Scientist: How does a small helical binder grip a surface where greasy side chains sit beside charged ones and exposed loop backbone? It has to cover the nonpolar parts without leaving polar groups stranded away from water. The target is a putative zinc ribbon domain-containing protein from Bacillota.

The target sequence is MPHKNCQSCGMPLVSREGHQGGTEVDGTRSTSYCKICYQNGKFTAPDMTLEQMREIVKQKLGEFGIPKFLRGLFTRNLHKLDRWTK

The starting binder is KKLKKLSFKEKRKLVKKKLKKLADDPFVEALVDIFLDAVEDVLENDDNDEDEEIFDGARDFVKDDKFRRAVKKGPNPELLRMIKMIFEIYFLFQ

Folding the sequences together gives this model.
């Protein structure tokens, strides 16, 4: 089942510009990870920690105009995404 | 009809119905889903100090001039209006 949100950063995989999934090794579009997080079958920042990802997502949410007190709420469940679970 | 009888499924359905009238953008719809998942998890965990602070913040955000200024200053006023609507449905039931 394709995911609606990137399983690495939590951001939506679909936009007005189409599917934002990254690429697998065979060139097909990932249904789990966005193109910023995932290219050529690999994470672009494989050593990034979950807490570093939370900070990046909070900064991106600020660019969307989300007030600071809400950014933690949006990133609350990042630890549940496939990349961060085993 | 009592407000505590609305399930999360019913609240989410109501939010999604209102969302389509405000924004027809799959990115925004998916972002709202992330936000709703977080809100529902906060409401399910229990009533701790963090939950009370979130409720107070949501109430102030919805009823204060800060919301109007954030909408006018921000690049995505429609997203902020949706967040306000979500807070009204999930946190500020009368």
């Amino acid at each position: 089942m394709p995911h609606k949100n990137c399983q690495s950063c939590g951001m939506p995989l679909v936009s007005r510009e189409g599917h934002q999934g990254g690429t697998e090794v065979d060139g097909t579009r990932s249904t789990s990870y966005c193109k910023i997080c995932y290219q050529n079958g690999k994470f672009t920042a494989p050593d990034m920690t979950l807490e570093q990802m939370r900070e990046i997502v909070k900064q991106k949410l600020g660019e969307f105009g989300i007030p600071k007190f809400l950014r933690g709420l949006f990133t609350r469940n990042l630890h549940k995404l496939d990349r961060w679970t085993k | 009809k009592k407000l505590k009888k609305l399930s999360f499924k019913e609240k989410r359905k109501l939010v999604k119905k209102k969302l389509k009238k405000l924004a027809d953008d799959p990115f925004v719809e998916a972002l709202v889903d992330i936000f709703l998942d977080a809100v529902e998890d906060v409401l399910e965990n229990d009533d701790n100090d963090e939950d009370e602070e979130i409720f107070d913040g949501a109430r102030d955000f919805v009823k204060d001039d800060k919301f109007r200024r954030a909408v006018k200053k921000g690049p995505n006023p429609e997203l902020l209006r949706m967040i306000k609507m979500i807070f009204e449905i999930y946190f500020l039931f009368q």

Colleague: Every structure and binding outcome here is a model prediction, not an experimental finding. Each variant is compared with its parent, the best design up to that point.

Scientist: Will the binder replacements A38G, F61Y and I83V let it engage the target more strongly?

Colleague: No, about as strongly by prediction, so the parent stays. In binder helix 2, losing the methyl group at 38 loosens contact with target L73. The loop tyrosine gives up the phenylalanine's hold on target P67 and F69, and V83 meets target L70 instead of F74. Binder I34 picks up F74, which may compensate.

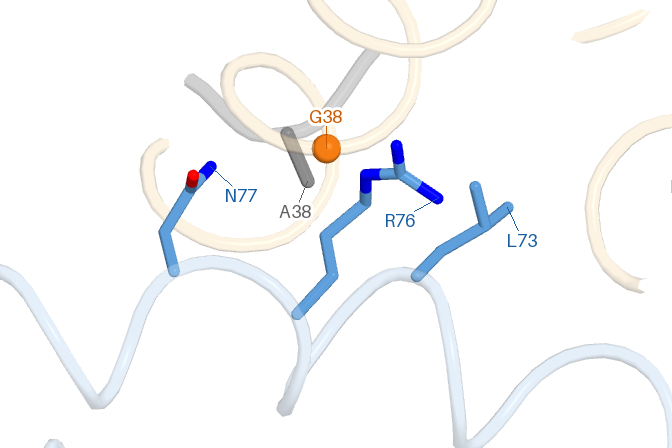
Binder A38G beside target L73, R76 and N77, with the old side chain gray, the new one orange and target residues blue. These views use one predicted model apiece and draw its polar contacts as dashes; the text counts only contacts that most of the models share.

Scientist: How does predicted affinity change with I34L and G57R?

Colleague: Predicted affinity rises, and this variant becomes the parent. In helix 2, the leucine leans on target F74, where isoleucine met target N5. In helix 3, glycine hardly reached target F69, whereas arginine lies against it. Arginine's long chain and flat charged tip suit an aromatic ring, though either replacement could be responsible.

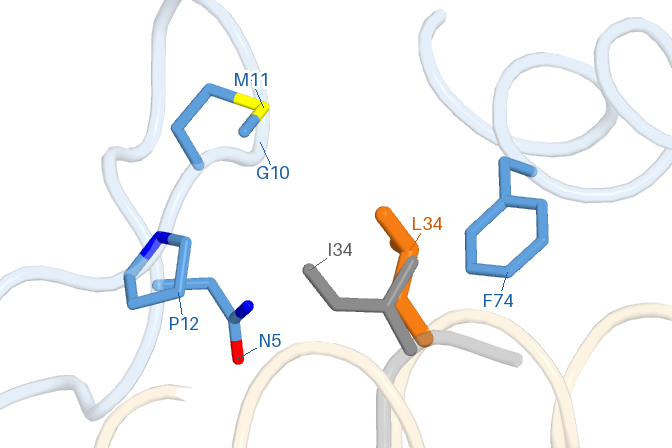
Binder I34L with target N5, G10, M11, P12 and F74.

Scientist: Would L34I with P75A make the binder better?

Colleague: Probably not; it looks worse, and both are dropped. I34 touches target N5 as well as F74, but the loop alanine keeps only target G65, losing the proline's contact with F64. Binder N76 also loses its hydrogen bond to that phenylalanine's backbone. A looser loop might explain this, but the two effects aren't separated.

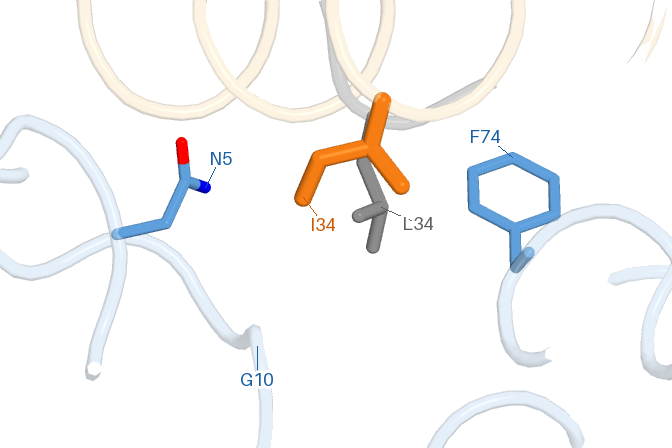
Binder L34I with target N5, G10 and F74.

Scientist: Does the variant with L31A and L80F gain or lose affinity against the parent?

Colleague: It loses a great deal of predicted affinity, and no reliable bound arrangement emerges. In the parent, L31 of helix 2 rests on target P12 and F74, while L80 of helix 5 only grazes target G65, I66 and P67. Alanine could leave a hollow, or phenylalanine could crowd the target's loop. The parent stays.

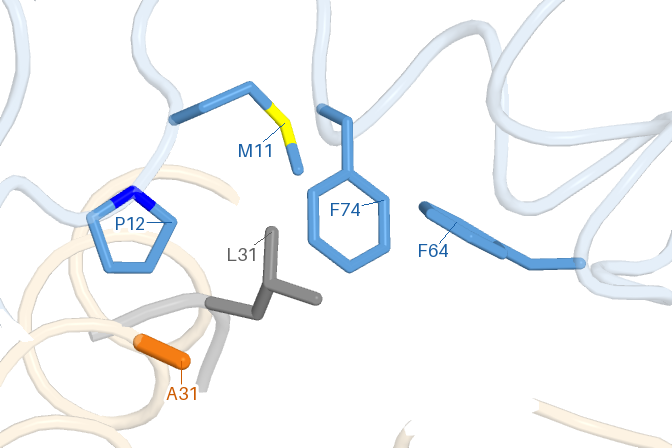
Binder L31A with target M11, P12, F64 and F74.

Scientist: Do F35I, A58S and L79R cost us anything in binding?

Colleague: Yes, predicted binding drops sharply, with no trustworthy placement on the target, so none is kept. Binder F35 had spanned target L70, L73 and F74, L79 had covered target I66, and A58 had brushed target F69. Shrinking the ring and putting a charge beside isoleucine are both plausible causes.

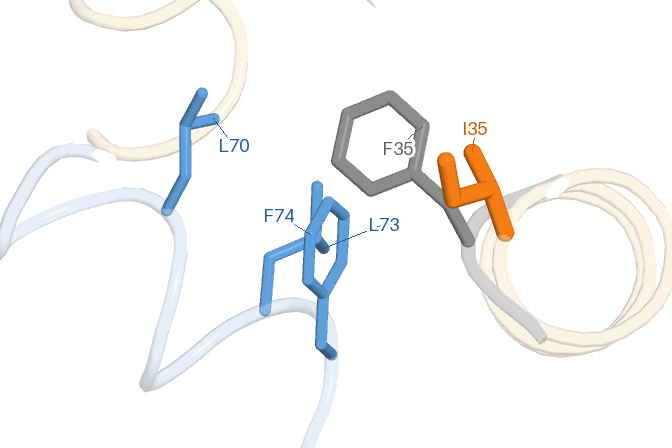
Binder F35I with target L70, L73 and F74.

Scientist: Do A23Y and N76M do anything to binding at all?

Colleague: Not really, the prediction is neutral and the parent stands. Both sit in binder loops. Tyrosine, like alanine, only skims target R16. Methionine trades asparagine's hydrogen bond to the backbone of target F64 for nonpolar contact with the same residue, possibly an even exchange.

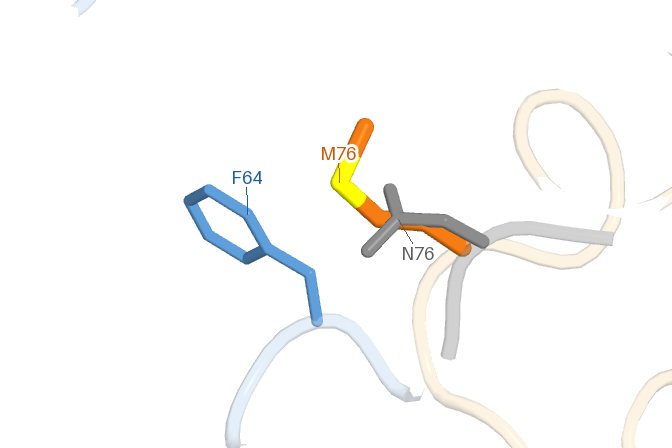
Binder N76M beside target F64.

Scientist: Will F27R, F61L and L79F give a tighter hold?

Colleague: No, the predicted hold is far weaker, and the complex is too uncertain to read. The parent, which we keep, sets F27 of helix 2 against target P12, S15 and F64, F61 against target P67 and F69, and L79 against target I66. Removing those aromatic rings may strip away nonpolar cover, and the bulkier residue at 79 may not fit.

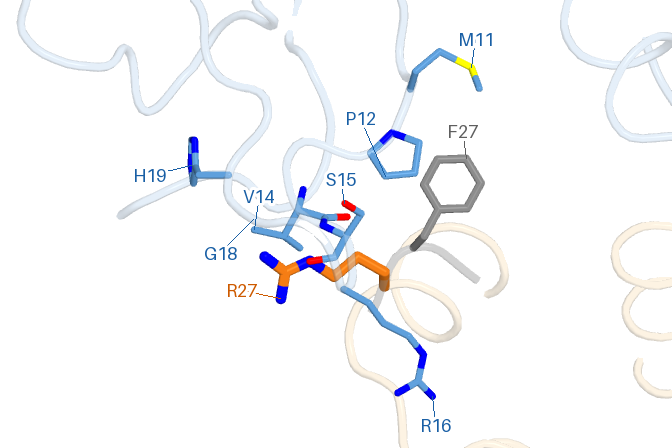
Binder F27R, with the variant laid onto the earlier design's pose, near target M11, P12, V14, S15 and R16.

Scientist: What happens to predicted affinity with P75A and I86V?

Colleague: It holds steady, leaving the parent in place. This time A75 keeps contact with target F64, lets go of G65 and forms a backbone hydrogen bond with target E63, something proline cannot donate. Position 86 in helix 5 has no lasting target contact either way. So proline at 75 seems dispensable in this setting.

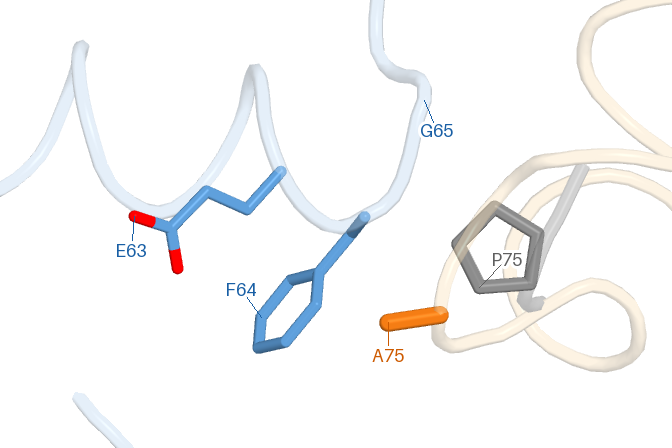
Binder P75A with target E63, F64 and G65.

Scientist: Would L31Y, F35Y and D37Q improve the binder?

Colleague: Probably not; it looks far worse, with no dependable binding geometry, and we keep the parent. All lie in helix 2. D37 was only marginally near target N77, but L31 and F35 shared target F74 in a nonpolar cluster. Tyrosines there add bulk and hydroxyl groups that may find neither water nor a partner.

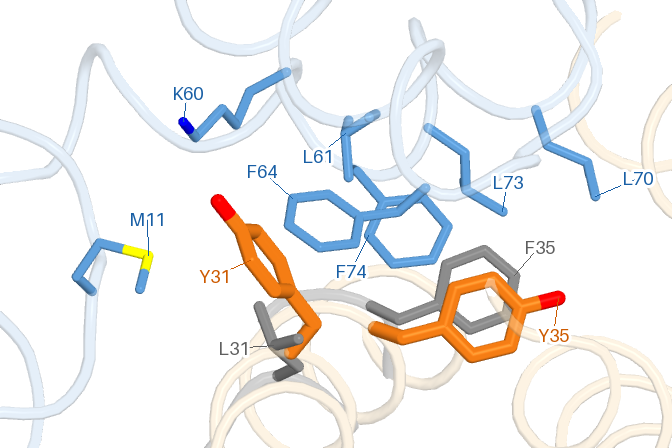
Binder L31Y and F35Y with target M11, L61, F64, L70, L73 and F74.

Scientist: Does the variant with N76M and F87M gain or lose affinity?

Colleague: It gains predicted affinity and becomes the parent. M76 again swaps a hydrogen bond for nonpolar contact with target F64, which binder L79 now reaches too. In helix 5, M87 meets target L70 as phenylalanine did, and its flexible chain may settle more comfortably. N76M was neutral alongside A23Y, which points toward F87M or the combination, without isolating either.

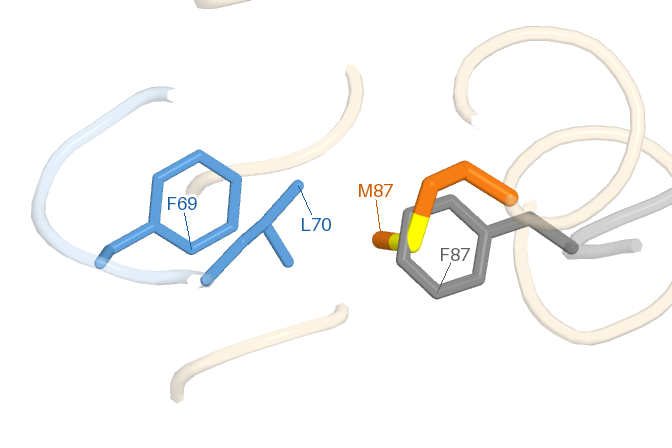
Binder F87M with target F69 and L70.

Scientist: Is there a binding cost to A30G and F67I?

Colleague: No cost; modelled binding holds, and the parent is unchanged. Glycine in helix 2 largely loses alanine's contact with target P12, and isoleucine in helix 4 loses the ring's contact with target P67. New contacts from binder P26 to target R16 and binder F27 to target M11 may offset that.

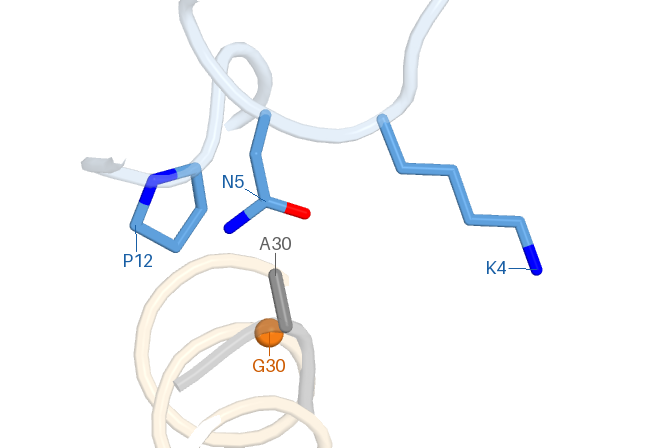
Binder A30G with target K4, N5 and P12.

Scientist: Do A38G, D41Q and A70K affect binding at all?

Colleague: Not really, they are predicted to be neutral and aren't carried forward. G38 again draws back from target L73. Further along helix 2, the longer Q41 lies against target R76 and hydrogen-bonds to it, where aspartate was barely in reach. Position 70 in helix 4 stays off the interface. A small gain may balance a small loss.

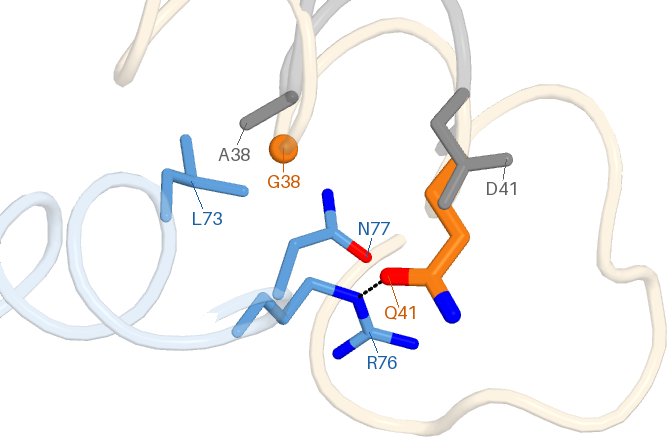
Binder D41Q and A38G with target L73, R76 and N77.

Scientist: Will A30G, E50D and M76S let the binder engage more strongly?

Colleague: No, less strongly by prediction, so the parent remains. G30 retreats from target P12, the shorter D50 in helix 3 loses glutamate's salt bridge to target R76, and S76 loses methionine's contact with target F64. Since A30G was tolerated alongside F67I, the shortened side chains at 50 and 76 are the likelier causes.

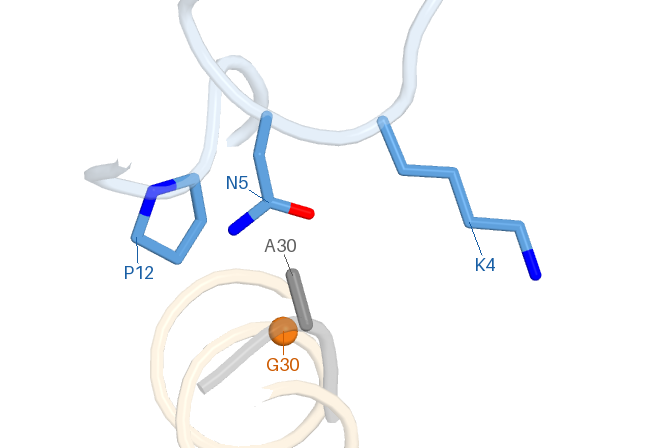
Binder A30G with target K4, N5 and P12.

Scientist: How does predicted affinity respond to D25M, L31N and M76Q?

Colleague: It falls steeply, and none is retained. Methionine in the loop forfeits D25's salt bridge to target R16. N31 hydrogen-bonds to target N5 and the backbone of G10, abandoning leucine's contacts with target M11, P12 and F64. Q76 still touches target F64. The new hydrogen bonds apparently cannot repay the lost burial and charge pairing.

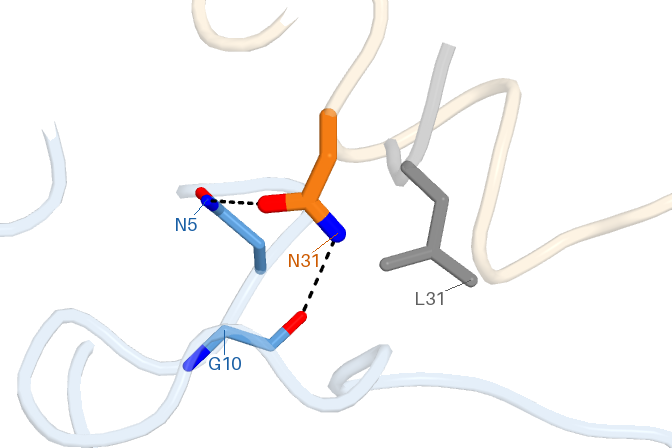
Binder L31N, with the old binder laid onto the new pose, beside target N5 and G10.

Scientist: Would A23S, L34I and D46A make the binder better?

Colleague: Probably, yes, and this variant becomes the parent. I34 sits against target N5 and F74, which leucine only grazes in the preceding parent. In the loops, S23 skims target R16 and A46 gives up a faint contact with target R76. Salt bridges appear from binder D24 to target R16 and binder E50 to target K58. L34I also featured in a worse variant, so its value may depend on its neighbors.

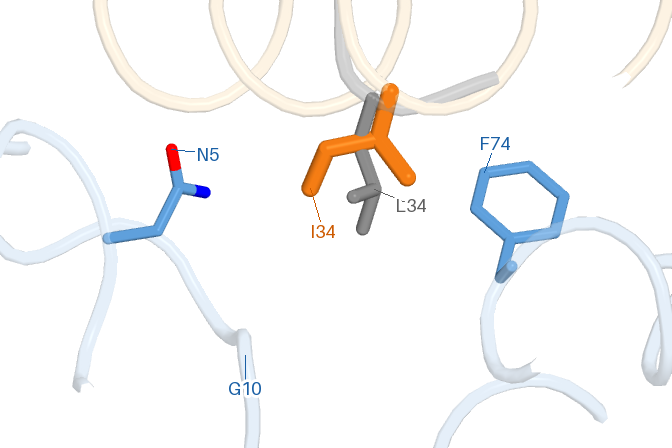
Binder L34I with target N5, G10 and F74.

Scientist: Does the variant with A46P and I54L gain or lose affinity?

Colleague: It loses predicted affinity, and the parent stays. Loop position 46 has no steady target contact before or after. In helix 3, L54 keeps isoleucine's contact with target L73 and adds F69. The contacts don't explain the loss; proline might strain the loop.

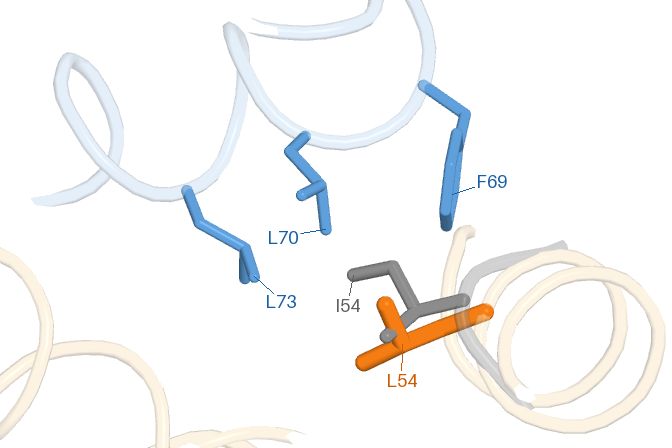
Binder I54L with target F69, L70 and L73.

Scientist: Which design comes out best overall?

Colleague: The current parent, predicted to bind far better than the start, with a confidently modelled interface. It carries A23S, D46A, G57R, N76M and F87M, with position 34 back to isoleucine.

Its sequence is KKLKKLSFKEKRKLVKKKLKKLSDDPFVEALVDIFLDAVEDVLENADNDEDEEIFDRARDFVKDDKFRRAVKKGPMPELLRMIKMIMEIYFLFQ

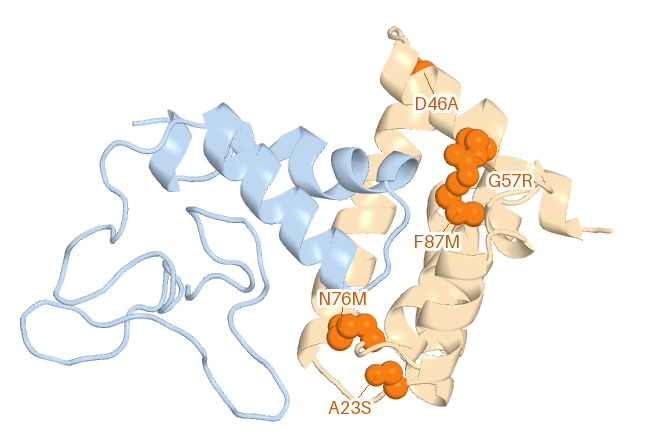
The final complex, with the target pale blue, the binder pale orange and side chains that differ from the start as orange spheres.

Scientist: So what does this target want from a binder?

Colleague: The predictions favor a closely fitted nonpolar center. Binder F27, L31 and F35, helped by isoleucine or leucine at 34, cover target P12, F64, L70, L73 and F74. Binder L79, L80 and I83 surround target I66. The better designs also put methionines at 76 and 87 against target F64 and L70, and arginine at 57 against target F69.

At the rim, they favor acids that reach the target's basic residues: binder D24, D25 and E78 for R16, D41 and D51 for R76, and E50 for K58. Binder positions 30, 38 and 67 appear more forgiving.

They disfavor shrinking the center or adding polar groups to it. Every variant altering binder 27, 31, 35, 79 or 80 is predicted to be far worse, although each carries several replacements, so no single position can take the blame.